Reworking a minibinder for a TOPRIM-domain protein

The target is an OLD protein-like TOPRIM domain-containing protein from Actinomycetota.

Target sequence: MLVEGASDRAAVEALADTQGRSLAADGWAVLPMGGAMSVRRYVGLLGPDGLGLALRGLCDAAEVRFFDRAGMRPADVHVCRPDLEGELIRALGTAGVEAVLDDEGDLRLFRMFQQQPAQRPRTVEQQLHRFLGTTSGRKEHYGRALVLALPADRVPGPLLGLLARG

Starting binder: MNEKELYEKLKRAVPDATPEQLDRAVRLVAEALREVGVEDIAEFLNAPGGALPVVKSLVSYIVAHPGGVGWTILERLVEKLKERWKARQ

In silico complex, binder last:
Amino acid sequence: MLVEGASDRAAVEALADTQGRSLAADGWAVLPMGGAMSVRRYVGLLGPDGLGLALRGLCDAAEVRFFDRAGMRPADVHVCRPDLEGELIRALGTAGVEAVLDDEGDLRLFRMFQQQPAQRPRTVEQQLHRFLGTTSGRKEHYGRALVLALPADRVPGPLLGLLARG
Amino acid sequence: MNEKELYEKLKRAVPDATPEQLDRAVRLVAEALREVGVEDIAEFLNAPGGALPVVKSLVSYIVAHPGGVGWTILERLVEKLKERWKARQ
């Protein structure tokens, strides 16, 4: 499974954990690429013309073309719109995300962030999206934490599709 | 690039890797490089499509899942690189 970064890997592995699955035992490795522009390199070395491994991708809406150009089938590429954080915020709702921030001890920092002049005209959803992206450490941590907070019937479709056994 | 430089690049990219994991990854690459007569690890890894980022990703996976398929994939990747290198001769 090819993902852009460590937050994507954290989310995918957290979802597998909630399903009682070991992706490694199923023969899947989740590889962060460090950017979707590199996907052709990974497909060339690991895919049909390389090692012949089965490949699946998880990407942002703006990144789909890099997977297409690399020769991955659309059925094997799972798209988050606009990105993974956006999918998770919609699935949990703003109150659900704030509850996770509170459990992790970050809600006060988020309230201070909301008071910044640049943030005040934004919706709470936009503020949450921006806040989660302020550091790479926060993105990675909350990639796991938000997935663990999801009700089983609220898992975003791209994540369900990526982990589908079929 | 030599073996020590590859070791340091992998250690920087995957700081949680154990010395044993780093040594094993470097040995796999270095043994393959010697079998095809290439002296420069950077030349070996980059000539058939830029494998160094993929090696870094595999070492990162191995740290997270040491009993998973990561070592098998890395071994197969290194063998594939040897084949592509020989085909260019």

Every complex here is a computer model, and every verdict on binding is a prediction scored from those models, not a measurement.

1. The first round changes two binder residues, V54I/L77M, in helices 4 and 5. Seemingly, the variant's predicted affinity for the target is about the same as that of the working design, which stays as it was. Val54 sits against the target's Arg41, Tyr42, Leu45 and Leu46, and Ile54 keeps all four neighbors. Leu77 rests on Leu45, while Met77 only grazes Leu45 and Leu51. The likely reading is that one greasy side chain stands in for another here, with small gains and losses nearby that roughly cancel.

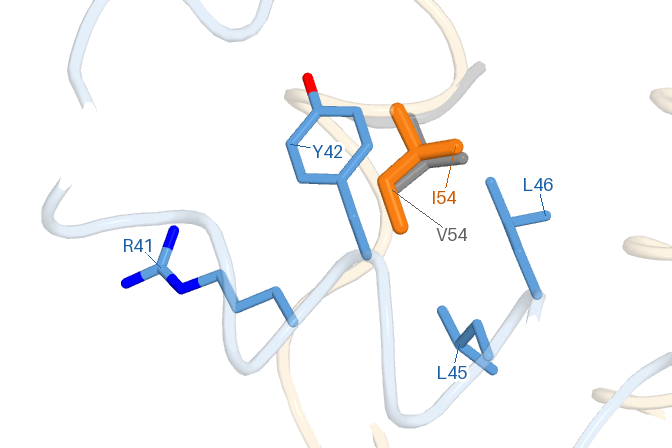
V54I in close-up, with the old side chain in gray, the new one in orange and the target's Arg41, Tyr42, Leu45 and Leu46 in blue. In every panel, a dashed line is a polar contact in that particular model; the text follows the consensus of the predictions, so the two can differ.

2. Next comes Y61E, a single change in helix 4. According to the prediction, it makes the binder better at holding the target, so Glu61 is carried forward. Tyr61 lies against the target's Ala29 and Leu31. Glu61 keeps both contacts, adds a salt bridge to Arg9 and hydrogen-bonds to the backbone of Val30. It also sits near Glu13, a like charge that should count against it. The gain plausibly comes from placing a negative charge beside Arg9 without giving up the packing.

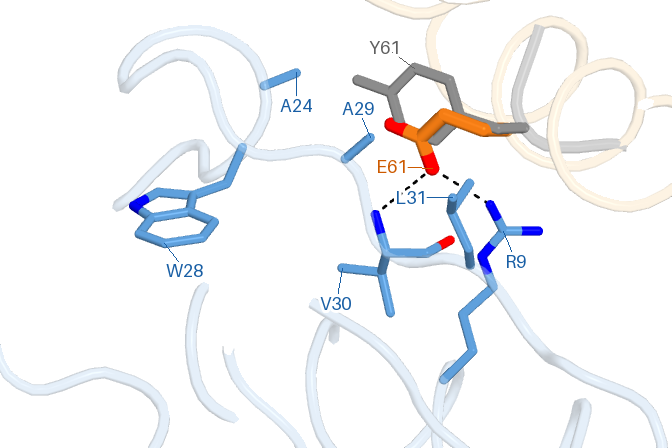
Y61E in close-up, with the target's Arg9, Ala24, Trp28, Ala29, Val30 and Leu31.

3. This round pairs N46D/P48F, at the end of helix 3 and in the loop before helix 4. If both changes are made, the binder is predicted to bind the target better, and both join the working design. Yet neither original residue has a steady contact with the target. Asp46 has none either, and Phe48 just brushes Leu45. The contacts explain little of this gain, and the round cannot say which change earns it.

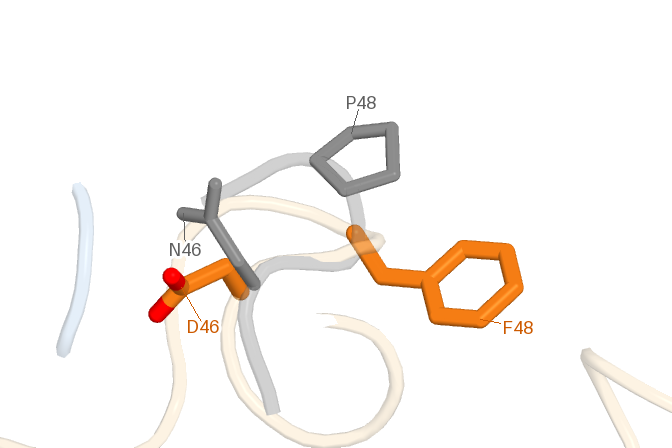
N46D and P48F in close-up, where no target residue lies close enough to be drawn.

4. Now P53M/V54F, two neighbors at the start of helix 4. Together they leave the binder a far weaker one, by prediction, and the working design stands. Pro53 sits on the target's Arg41, and its backbone hydrogen-bonds to Tyr42. Met53 loses both and makes only light contact with Met33, Ser38 and Tyr42. Phe54 still covers Arg41, Tyr42 and Leu45 but no longer reaches Leu46. Nearby, Gly50 loses its backbone hydrogen bond to Arg41. Two larger side chains probably disturb a closely fitted corner, though the pair can't be split.

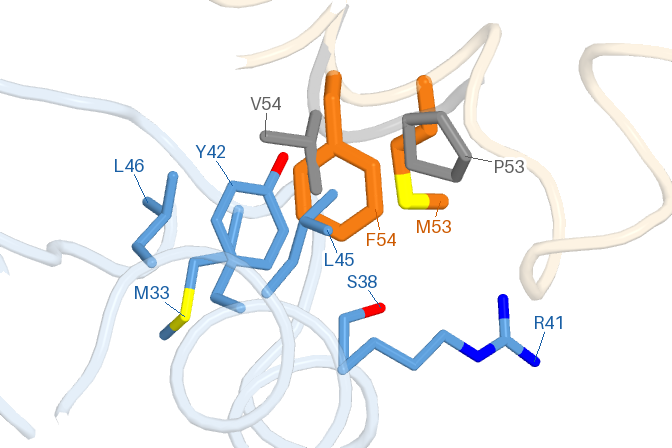
P53M and V54F in close-up, with the target's Met33, Ser38, Arg41, Tyr42, Leu45 and Leu46.

5. L81F is a lone change in helix 5. Seemingly, the variant's predicted affinity for the target is lower than that of the working design, which keeps Leu81. The contacts point the other way: Leu81 only skims the target's Leu45, whereas Phe81 rests firmly on it, and the binder's Leu77 gains a contact with Leu51. So the contacts don't explain the loss, and more touching is not always better.

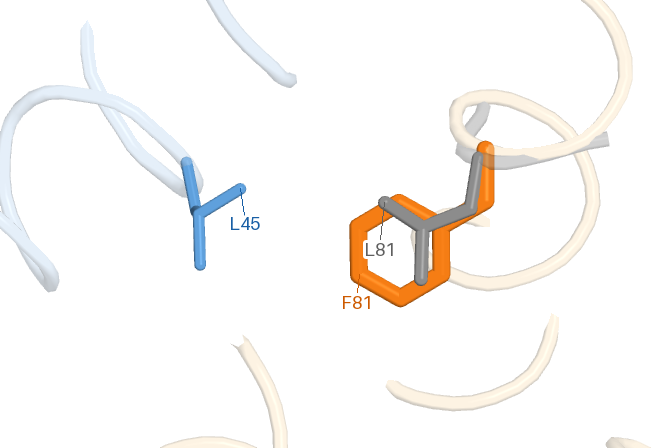
L81F in close-up, with the target's Leu45.

6. S57F/S60N changes two serines on the target-facing side of helix 4. According to the prediction, the pair makes the binder far worse at holding the target, and both serines stay. Ser57 hydrogen-bonds to Tyr42 and to the backbone of Pro32 while touching Leu31. Phe57 swaps those bonds for packing on Val30, Leu31 and Pro32. Ser60 hydrogen-bonds to Arg9, but Asn60 merely grazes it. Pro53 and Val54 lose contacts too. The likeliest cause is the loss of small, polar side chains where there is little room for a bulky ring.

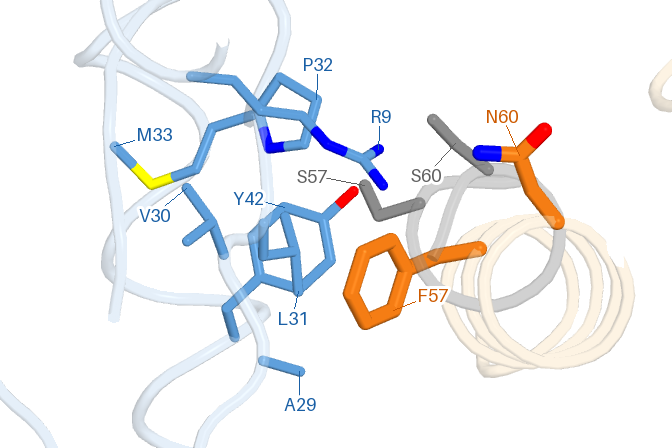
S57F and S60N in close-up, with the target's Arg9, Ala29, Val30, Leu31, Pro32, Met33 and Tyr42.

7. F48Q/V69H touches the loop before helix 4 and the start of helix 5. If both changes are made, the binder is predicted to bind the target worse, so Phe48 and Val69 remain. Gln48 brushes Leu45 much as Phe48 does. His69 keeps Val69's packing on Gly27 and even gains a hydrogen bond to the backbone of Ala24. On contacts alone this should not lose, and the model offers no clear reason.

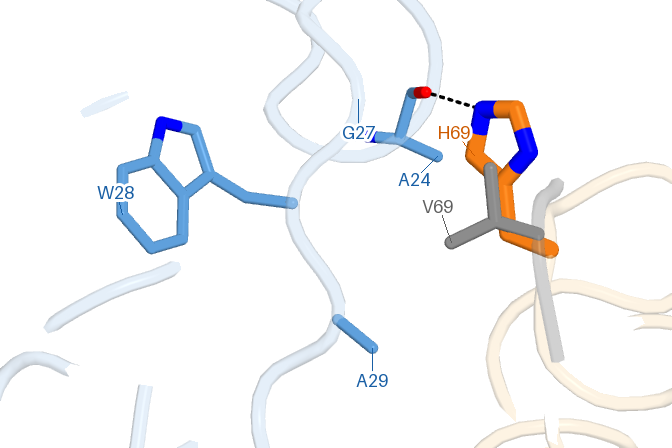
V69H in close-up, with the target's Ala24, Gly27, Trp28 and Ala29.

8. E61G/H65R returns to position 61 and adds the loop after helix 4. It leaves the binder a weaker one, by prediction, and neither change is kept. Gly61 gives up the salt bridge to Arg9, the packing on Ala29 and the hydrogen bond to Val30's backbone. Arg65 replaces His65's hydrogen bond to Glu13 with salt bridges to Glu13 and Asp17. Those new charge pairs evidently don't make up the difference, perhaps because glycine has no side chain with which to hold Arg9 or Ala29.

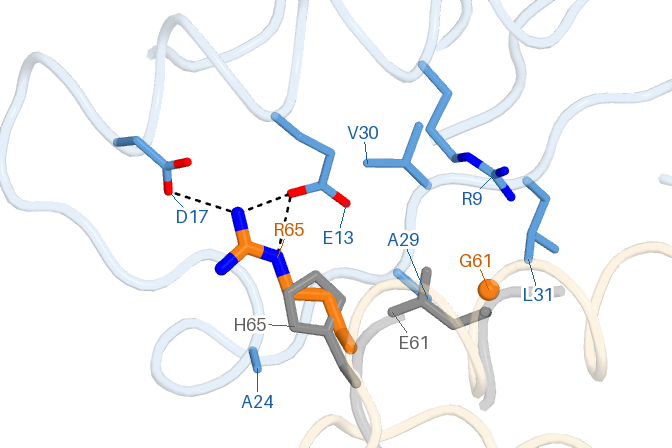
E61G and H65R in close-up, with the target's Arg9, Glu13, Asp17, Ala24, Ala29, Val30 and Leu31.

9. V54I/L58K changes two helix 4 residues that face the target's greasy patch. Seemingly, the variant's predicted affinity is far lower than that of the working design, which is unchanged. Val54 covers Arg41, Tyr42, Leu45 and Leu46, and Leu58 sits on Leu31. For the variant, the model can't settle on a reliable placement, so there are no new contacts to read. V54I came through the first round at no overall cost, which makes L58K the likelier culprit: a charged lysine suits Leu31 poorly.

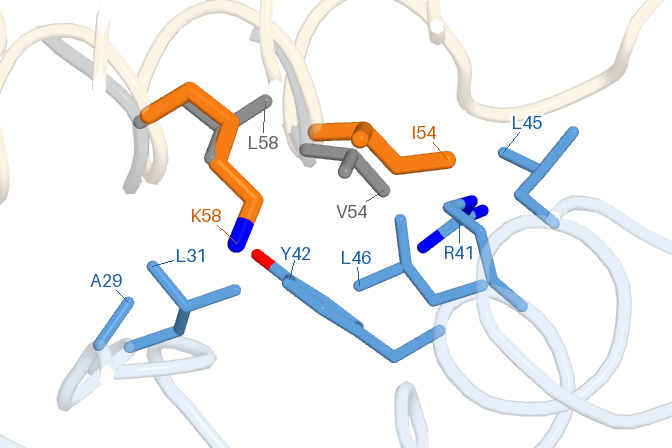
V54I and L58K laid onto the earlier design's pose, with the target's Ala29, Leu31, Arg41, Tyr42, Leu45 and Leu46.

10. I73S is a single change in helix 5. According to the prediction, it makes the binder far worse at holding the target, and Ile73 stays. Ile73 nestles against the target's Leu53, while Ser73 only skims Leu51. Glu61 also loses its hydrogen bond to the backbone of Val30. Because the change stands alone, the loss belongs to it, and the simplest inference is that a small polar side chain cannot replace isoleucine's greasy contact.

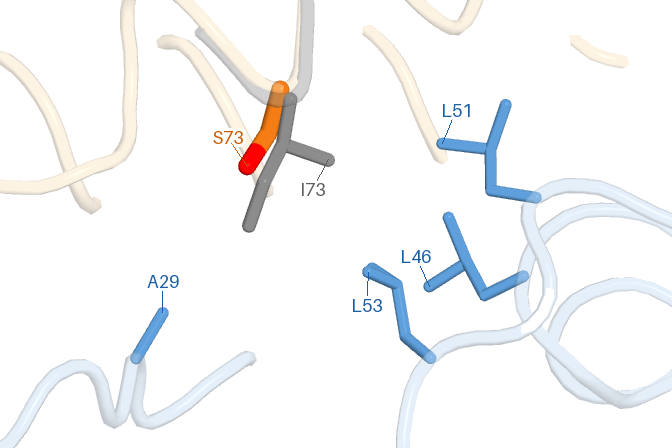
I73S in close-up, with the target's Ala29, Leu46, Leu51 and Leu53.

11. F48P/E61Y puts the starting residues back at two positions. If both changes are made, the binder is predicted to bind the target far worse, so Phe48 and Glu61 stay. Pro48 still brushes Leu45. Tyr61 rests on Ala29 and Leu31 but loses the salt bridge to Arg9 and the hydrogen bond to Val30's backbone. Ser57, His65 and Val69 each lose a contact as well. The missing negative charge beside Arg9 is a fair partial explanation, though position 48 may share in the loss.

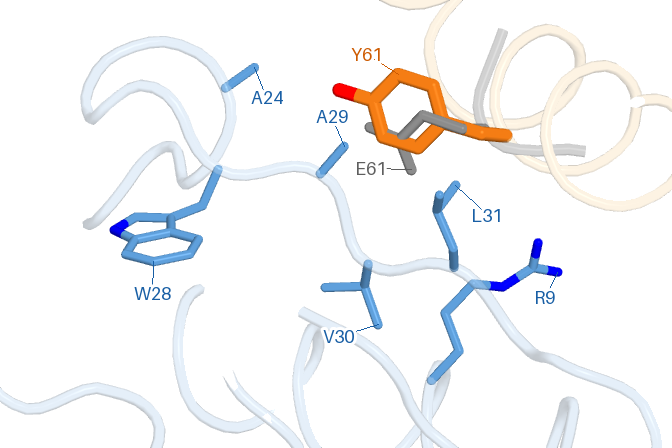
E61Y in close-up, with the target's Arg9, Ala24, Trp28, Ala29, Val30 and Leu31.

12. L77M/R84M works along helix 5. It leaves the binder a weaker one, by prediction, and both original residues are kept. Leu77 rests on Leu45; Met77 spreads thinly over Leu45, Leu46 and Leu51. Arg84 hydrogen-bonds to the backbone of Asp49, and Met84 has no steady contact. L77M cost nothing overall beside V54I in the first round, so the lost polar contact at 84 is the likelier cause, but not a proven one.

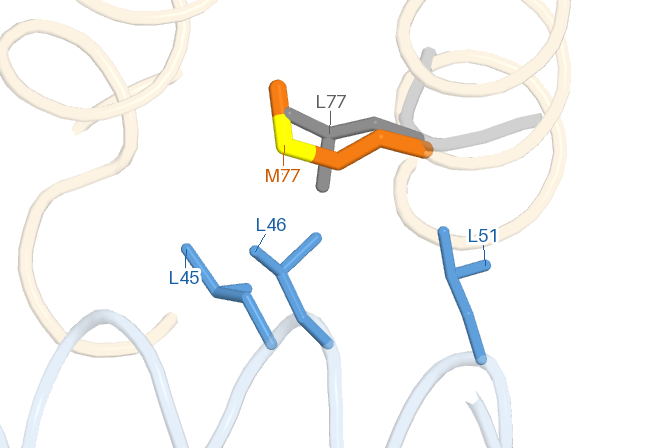
L77M in close-up, with the target's Leu45, Leu46 and Leu51.

13. A64R/L81Y changes the end of helix 4 and the middle of helix 5. Seemingly, the variant's predicted affinity for the target is higher than that of the working design, and both changes are carried forward. Ala64 only grazes Arg9. Arg64 lies along Arg9 despite the like charge and forms a salt bridge with Glu13. Tyr81 rests firmly on Leu45, where Leu81 just touched it. Glu61 loses its salt bridge to Arg9, yet the sum still improves. The new pairing with Glu13 may help, but the two changes are not separated.

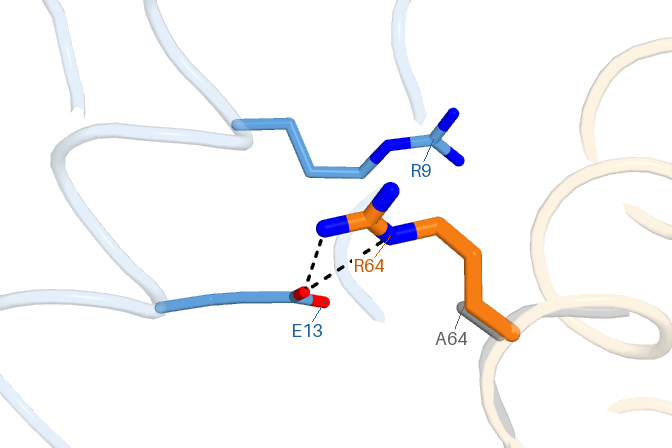
A64R in close-up, with the target's Arg9 and Glu13.

14. I73L/L77F reshapes two greasy residues of helix 5. According to the prediction, the pair makes the binder far worse at holding the target, and neither is kept. Leu73 still sits on Leu53 as Ile73 does. Phe77 reaches Leu45, Leu46 and Leu51, where Leu77 has only Leu45, and Tyr81 gains a hydrogen bond to the backbone of Leu45. The listed contacts therefore don't account for the drop. A poorer fit of the new shapes is possible, but that is a guess.

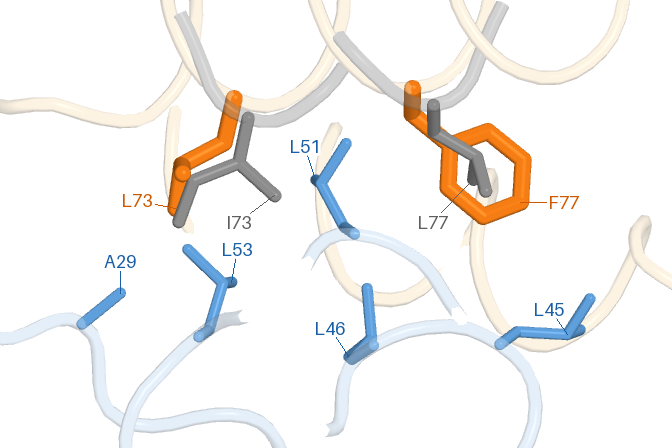
I73L and L77F in close-up, with the target's Ala29, Leu45, Leu46, Leu51 and Leu53.

15. R64N/V69F alters the end of helix 4 and the start of helix 5. If both changes are made, the binder is predicted to bind the target worse, so Arg64 and Val69 stay. Asn64 loses the salt bridge to Glu13 and barely meets Arg9. Phe69 keeps Gly27 but loses Ala29, and Leu77 drops its contact with Leu45. His65 does gain packing on Glu13. Losing Arg64's charge is a plausible cause, with Phe69 possibly adding to it.

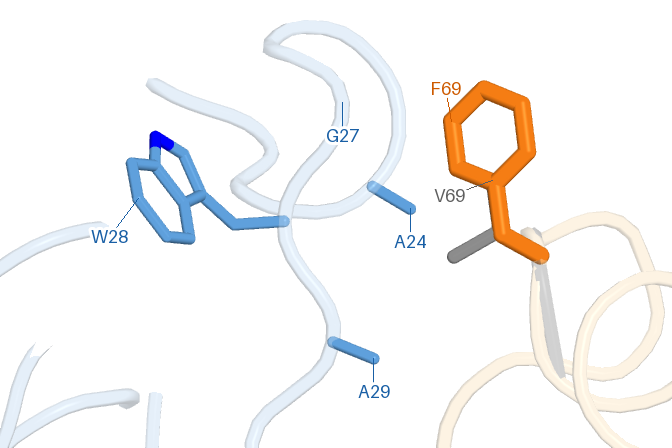
V69F in close-up, with the target's Ala24, Gly27, Trp28 and Ala29.

The best design overall is the one from round 13, carrying N46D, P48F, Y61E, A64R and L81Y. It is predicted to bind far better than the starting binder.

Final binder: MNEKELYEKLKRAVPDATPEQLDRAVRLVAEALREVGVEDIAEFLDAFGGALPVVKSLVSEIVRHPGGVGWTILERLVEKYKERWKARQ

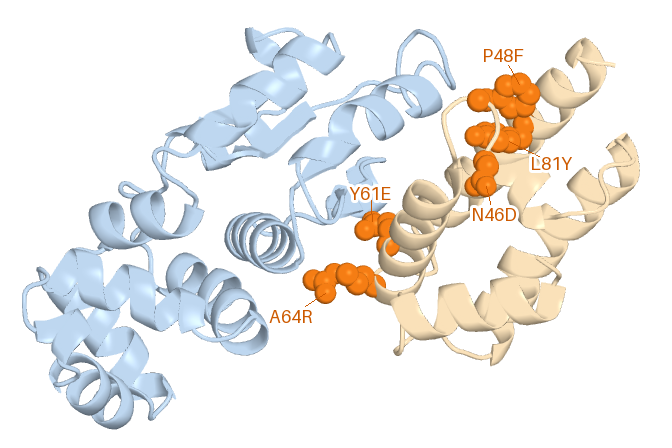
The whole final complex, with the target in pale blue, the binder in pale orange and the side chains that differ from the start as orange spheres.

So what does this target want from a binder? Along helix 4, the predictions favor a compact greasy residue at 54, against Arg41, Tyr42, Leu45 and Leu46, and leucine at 58, against Leu31. They favor keeping Pro53, and small serines at 57 and 60 that hydrogen-bond to Tyr42, Pro32's backbone and Arg9. Each of these was only tested alongside another change, so the individual shares stay uncertain.

Near Arg9 and Glu13, charge is the theme. Glutamate at 61 is favored over tyrosine, and arginine at 64 looks useful opposite Glu13, though it arrived together with Tyr81.

On helix 5, position 73 needs a greasy side chain, and isoleucine is the safest choice. Leucine at 77 and valine at 69 are best left alone, as is Arg84, which reaches Asp49's backbone. Position 81 is subtle: phenylalanine alone does worse than leucine, while tyrosine appears in the best design, so an aromatic ring by itself is not the answer.

What to avoid is polar or charged residues in the greasy contacts at 58 and 73, and bulk beside Tyr42. Nor should extra contacts be trusted on their own, since several changes that gain them are still predicted to bind worse.